How does a binder grip a surface that is both greasy and charged? This site on a Clostridium response regulator mixes hydrophobic helical side chains, which suit close packing, with polar groups that need partners when they lose their water. The binder is a nanobody, numbered sequentially along its chain, as is the target. All structures and outcomes here come from a structural model, so they are plausible predictions that no experiment has checked.

Target: MNILLVEDDDIKASSIEDFVKNKTNKMNRKKSWQTGLIEIIKNREYDLIFLDMSMPRYDYDGNDNSYEFETFAGWEIMKEMKRRKIIVNTVVITSFGTFGKDDNKMDVDVLNNKLETEFKDFYRGIIKYNSAIVTWKEELENILKKKLGE

Starting nanobody: DVQLVESGGGSVQAGGSLRLSCAASGKLSDFFAVGWFRQAPGKEREGVAAGIFEYGLTYYADSVKGRFTVSLDNAENTVYLQMNSLKPEDTALYYCAATKEDKGYPLYPSAYDYWGQGTQVTVSS

The two are predicted to dock like this:
Amino acid sequence: MNILLVEDDDIKASSIEDFVKNKTNKMNRKKSWQTGLIEIIKNREYDLIFLDMSMPRYDYDGNDNSYEFETFAGWEIMKEMKRRKIIVNTVVITSFGTFGKDDNKMDVDVLNNKLETEFKDFYRGIIKYNSAIVTWKEELENILKKKLGE
Amino acid sequence: DVQLVESGGGSVQAGGSLRLSCAASGKLSDFFAVGWFRQAPGKEREGVAAGIFEYGLTYYADSVKGRFTVSLDNAENTVYLQMNSLKPEDTALYYCAATKEDKGYPLYPSAYDYWGQGTQVTVSS
């Protein structure tokens, strides 16, 4: 199984990589909206994408203090996948329980329902990541068994 | 040895349209990104629109979304900026910029190695 991880947090990424390393033949990681989307467009060999909802617009290299974070970057990536008819099993793994600002806040359950409706051809579920609790591992294992037909 | 030349600037009334052109001494399809920037007197240069055309990706500043369109014509070796519904606040010197490699977000000036001399756009109220 070839997996792409689109995730900017090194600690979260390491936890996900450690959990799945015996289940994958190849795992690549991208840290931003731009590099993640370009990889998805140009490389069609992935069987599964792990996708954070919130990420910076491009890779931070330490020399650029202009750091812009996109709350719905993962949603925008999935919109491009749909528009381009890129069908790759996608699981959202996020640390946040709510999304958006002020009167436009959206909880994870509402977000999941919208993603299932709009991206049903490739969206396989959302998992709340919490480094202090291991329940996300069980949820991910269940999605891998049930949605991907391992 | 990359040369970029902007053209198509001028004066126009608010609500009008202009089309800017960026021609290059090299093949524009060989660049990773081509972008349009603008600078008004006393302000910092800001990104307006850009394309990573190999992957069909385009980027727009919020202030111009829905009004401006960036495109590449490979046959003419030209990148265009179509500017519709122009406002006085669009008055600026407009620059074409290009880079051969991914160096950052395409609306940031730091992403680009090659710059044109600019073409003036003036929008009267």

Initially, the binder's CDR1 and CDR2 loops cover target helix residues L37, I38, I41 and K42, while CDR3 reaches Q34 and loop residues R57, Y58 and E68. Each mutant is made from the baseline, the best design so far.

## Mutant 1

What does G104->K do in the binder's CDR3?

Result: Predicted affinity is essentially unchanged. Lysine keeps glycine's backbone hydrogen bond to target Q34, which needs no side chain, and adds no steady contact. The baseline stays.

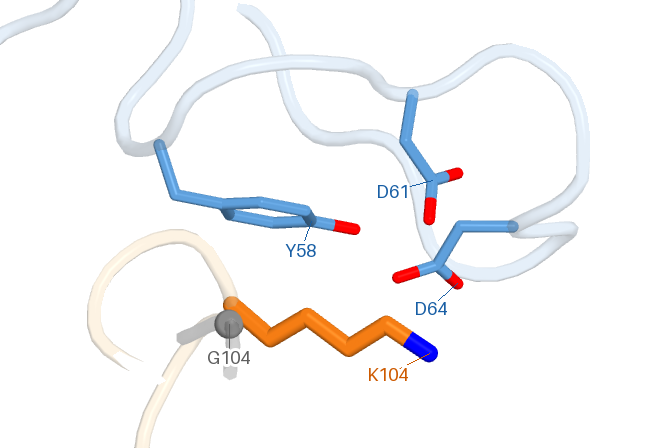
G104->K near target Y58, D61 and D64, with the old side chain gray, the new one orange and target residues blue. Here and below, any dashes link polar atoms that lie close in one sampled model; only those that persist from model to model count as bonds in the text.

## Mutant 2

And a branched hydrophobe, G104->I?

Result: The mutation is computed to be neutral and is set aside. The backbone bond to target Q34 persists. Binder Y105 gains hydrogen bonds to the target loop while packing is lost elsewhere, changes that may cancel.

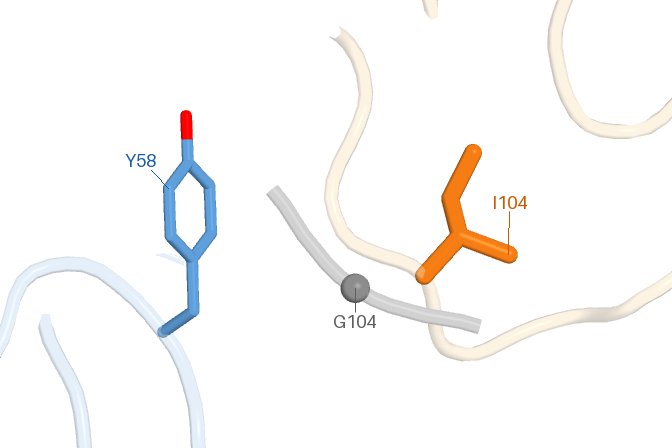
G104->I beside target Y58.

## Mutant 3

What happens when CDR3 loses a ring through P106->A?

Result: Predicted affinity rises sharply, making this the baseline. Proline packed against target Q34, whereas alanine hydrogen-bonds to it through the backbone. Proline has no amide hydrogen, so restoring one may explain the gain. Binder Y59 also settles against target Q34 and Y58, and binder D62 forms a salt bridge with target R57.

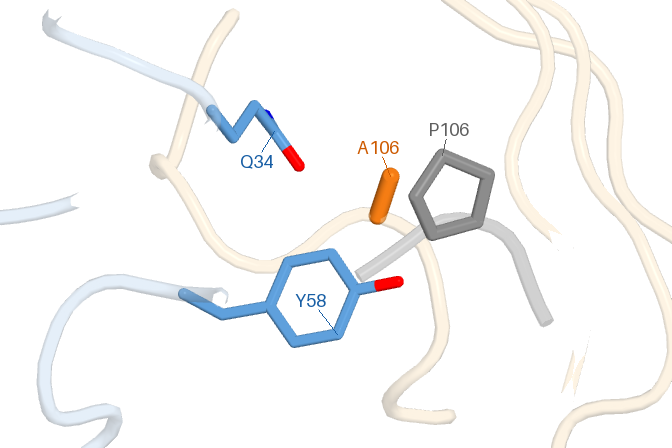
P106->A with target Q34 and Y58.

## Mutant 4

How does Y59->R fare in CDR2?

Result: It is computed to be strongly unfavorable and is dropped. Tyrosine lay against target W33, Q34 and Y58; with arginine, the model finds no reliable binding arrangement. A long cation may fit poorly here, near target R57.

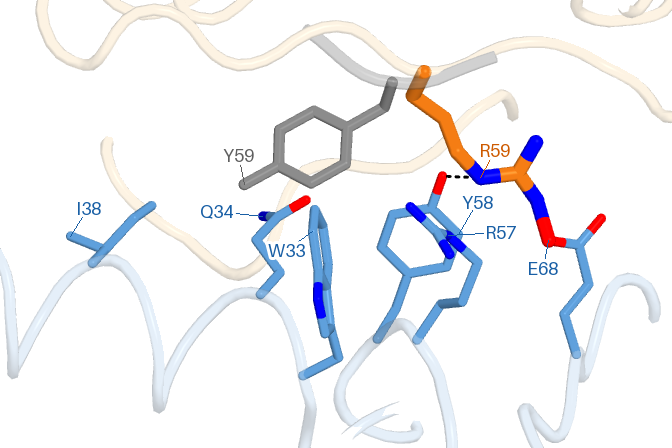
Y59->R among target W33, Q34, R57 and Y58.

## Mutant 5

What does one methyl group do, in G104->A?

Result: Predicted affinity falls steeply, so glycine stays. In this baseline, glycine's backbone bonds to that of target D59. Alanine bonds to target Q34 instead, and binder A106 loses its own bond to Q34. Since larger residues were tolerated earlier, the loop may need glycine's flexibility only after P106->A.

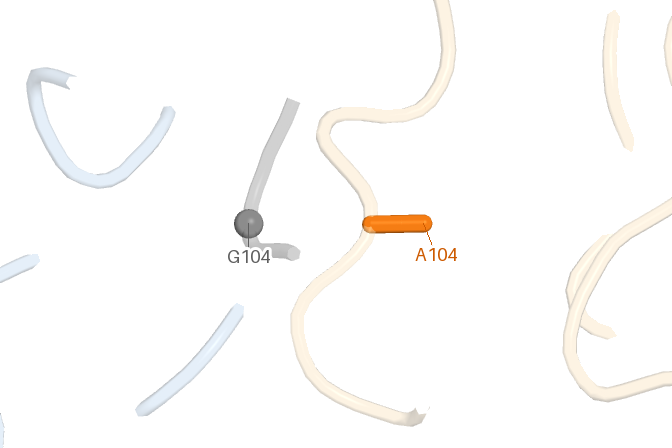
G104->A, with the old binder laid onto the new pose and no target residue close enough to draw.

## Mutant 6

Can a flexible chain stand in for an aromatic ring in CDR3, as in Y105->M?

Result: The mutation is computed to be highly unfavorable and is discarded. Tyrosine rested against target Y58, D59 and D61, while methionine yields no dependable model of the complex. The flat ring may help seat CDR3.

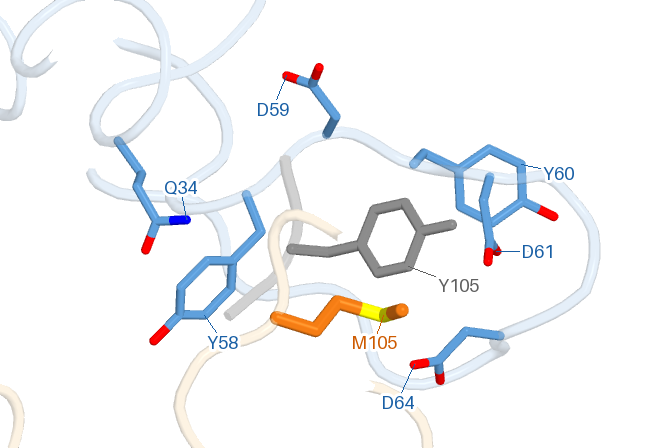
Y105->M beside target Y58, D59 and D61.

## Mutant 7

What about a positive charge, Y105->K?

Result: Predicted affinity falls a long way, and the baseline stands. Lysine forms a salt bridge with target D61 but gives up tyrosine's packing on target Y58 and D59. Binder G104 and A106 also lose their backbone bonds. One ion pair apparently cannot repay those losses.

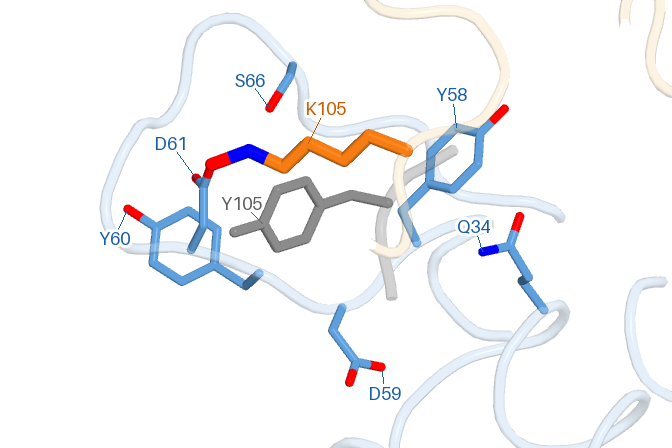
Y105->K with target Y58, D59 and D61.

## Mutant 8

How does a small polar residue do, in Y105->S?

Result: Predicted affinity falls, though less steeply, and tyrosine remains. Serine hydrogen-bonds to the backbone of target D59 but lacks the ring's packing. It preserves the neighboring backbone bonds, perhaps explaining the smaller penalty.

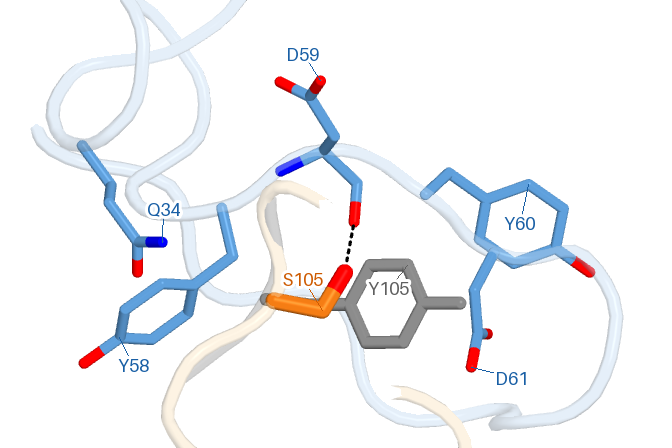
Y105->S near target Y58, D59 and D61.

## Mutant 9

What follows from reversing a CDR3 charge with D102->R?

Result: The computed effect is strongly unfavorable, so the baseline holds. Aspartate only grazed target Q34, T35 and I38, yet arginine leaves the binder's placement uncertain. Those faint contacts do not explain the loss; bulk or charge could be responsible.

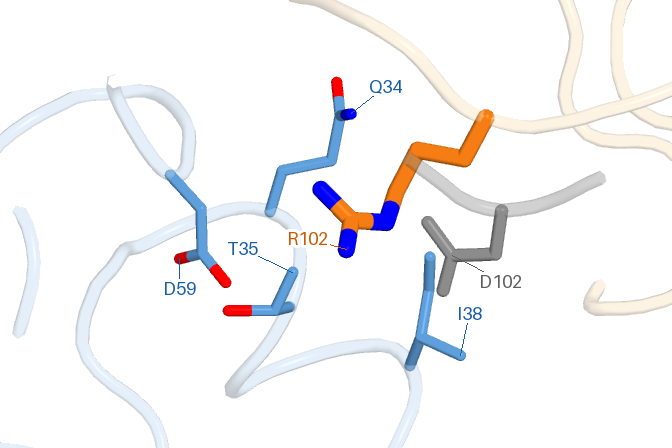
D102->R near target Q34, T35 and I38.

## Mutant 10

What if a CDR2 side chain is removed altogether, with Y59->G?

Result: Predicted affinity holds about level, and the mutation is not kept. Tyrosine's packing on target W33, Q34 and Y58 dwindles to a brush with Y58, while binder F32 regains target I38. The ring seems dispensable, suggesting that arginine's penalty came from what it introduced.

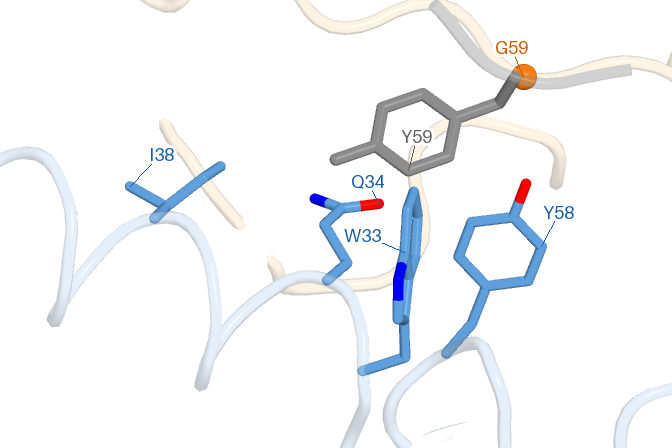
Y59->G with target W33, Q34 and Y58.

## Mutant 11

What does Y108->R do farther along CDR3?

Result: It is computed to be unfavorable and is left behind. Tyrosine packed against target Y58 and D61. Arginine makes a salt bridge with D61 but loses Y58, and binder Y105 loses its packing on target D59. Again, ring packing seems worth more than an ion pair.

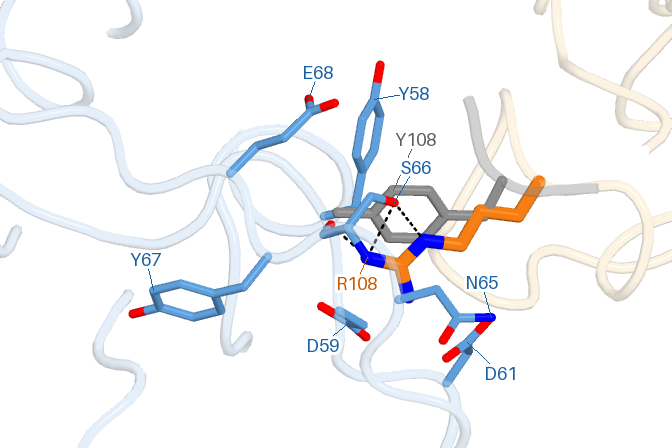
Y108->R among target Y58, D59, D61 and E68.

## Mutant 12

What does one extra methylene do, in D102->E?

Result: The mutation is computed to be strongly favorable and joins P106->A in the baseline. Where aspartate hardly reached the target, glutamate hydrogen-bonds to target Q34, packs against target Y58 and makes a backbone hydrogen bond with it. The charge is unchanged, so reach is the likely advantage. Binder F32 returns to target I38 and binder Y105 to target R57, although binder D62 loses its salt bridge.

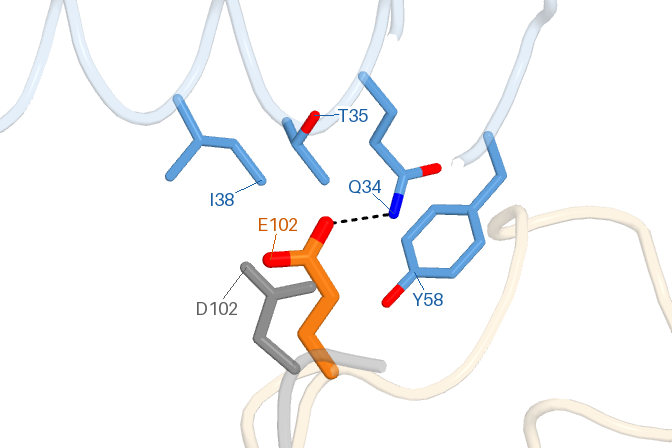
D102->E with target Q34, T35, I38 and Y58.

## Mutant 13

How does a smaller hydrophobe, F32->V, fare in CDR1?

Result: Predicted affinity falls, and phenylalanine stays. Its ring lay against target I38, whereas valine, probably too short, makes no lasting contact.

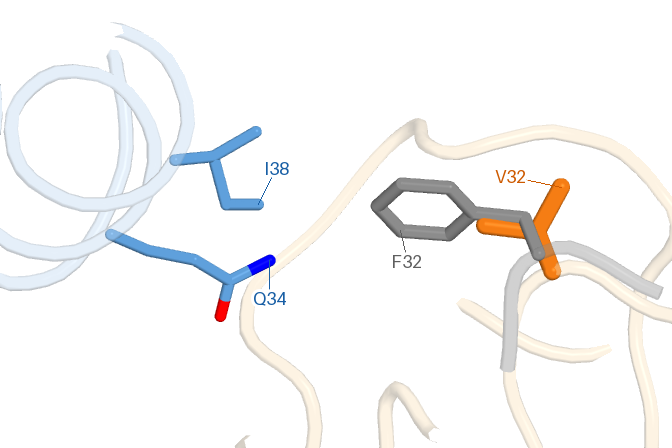
F32->V near target Q34 and I38.

## Mutant 14

What does Y105->M do in the present baseline?

Result: Predicted affinity again falls sharply, so the mutation is dropped. Tyrosine packed on target R57; methionine lies against target D61 instead. The binder shifts, and its E102 loses its hold on target Q34 and Y58, suggesting that the ring helps position the loop.

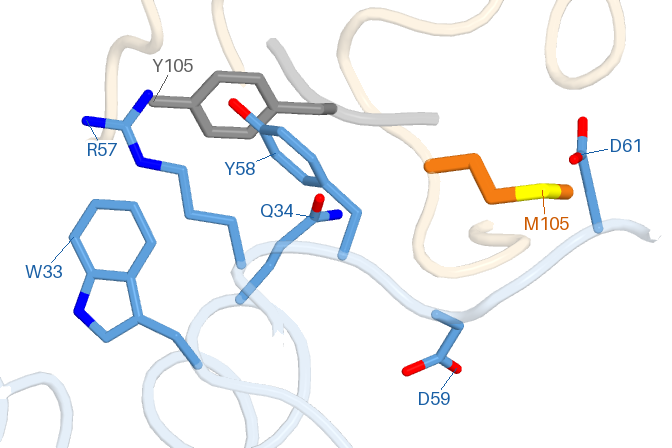
Y105->M with target R57, Y58 and D61.

## Mutant 15

What happens with G56->R in CDR2?

Result: The computed effect is negligible, and the baseline stays. Both residues hydrogen-bond to target R84 through the backbone, and arginine's side chain adds no contact.

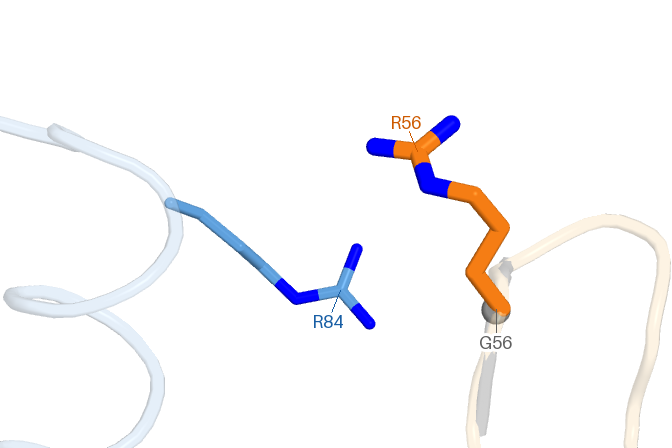
G56->R beside target R84.

## What the target wants

The best design is mutant 12, carrying P106->A and D102->E, with predicted affinity far above the start and a confidently modelled interface.

Final nanobody: DVQLVESGGGSVQAGGSLRLSCAASGKLSDFFAVGWFRQAPGKEREGVAAGIFEYGLTYYADSVKGRFTVSLDNAENTVYLQMNSLKPEDTALYYCAATKEEKGYALYPSAYDYWGQGTQVTVSS

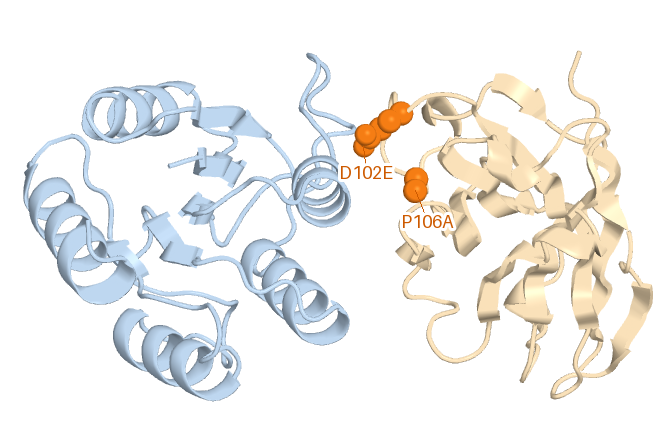
The final complex, with the target pale blue, the binder pale orange and side chains that differ from the start as orange spheres.

The predictions favor hydrogen-bond partners around target Q34: a glutamate at binder position 102, long enough to engage target Y58 too, and the backbones of binder G104 and A106. They favor large hydrophobic side chains over the target's L37, I38 and I41, supplied by binder F32, Y55 and L57, though only F32 was varied. Binder Y55 and G56 hold target R84 through their backbones. Against the target loop, tyrosine is preferred at binder positions 105 and 108, which end up meeting target R57 and E68.

The predictions argue against proline at binder position 106, alanine at 104 once that proline is gone, valine at 32, and arginine at 59 or 102. They also discourage trading either tyrosine, at 105 or 108, for a salt bridge with target D61.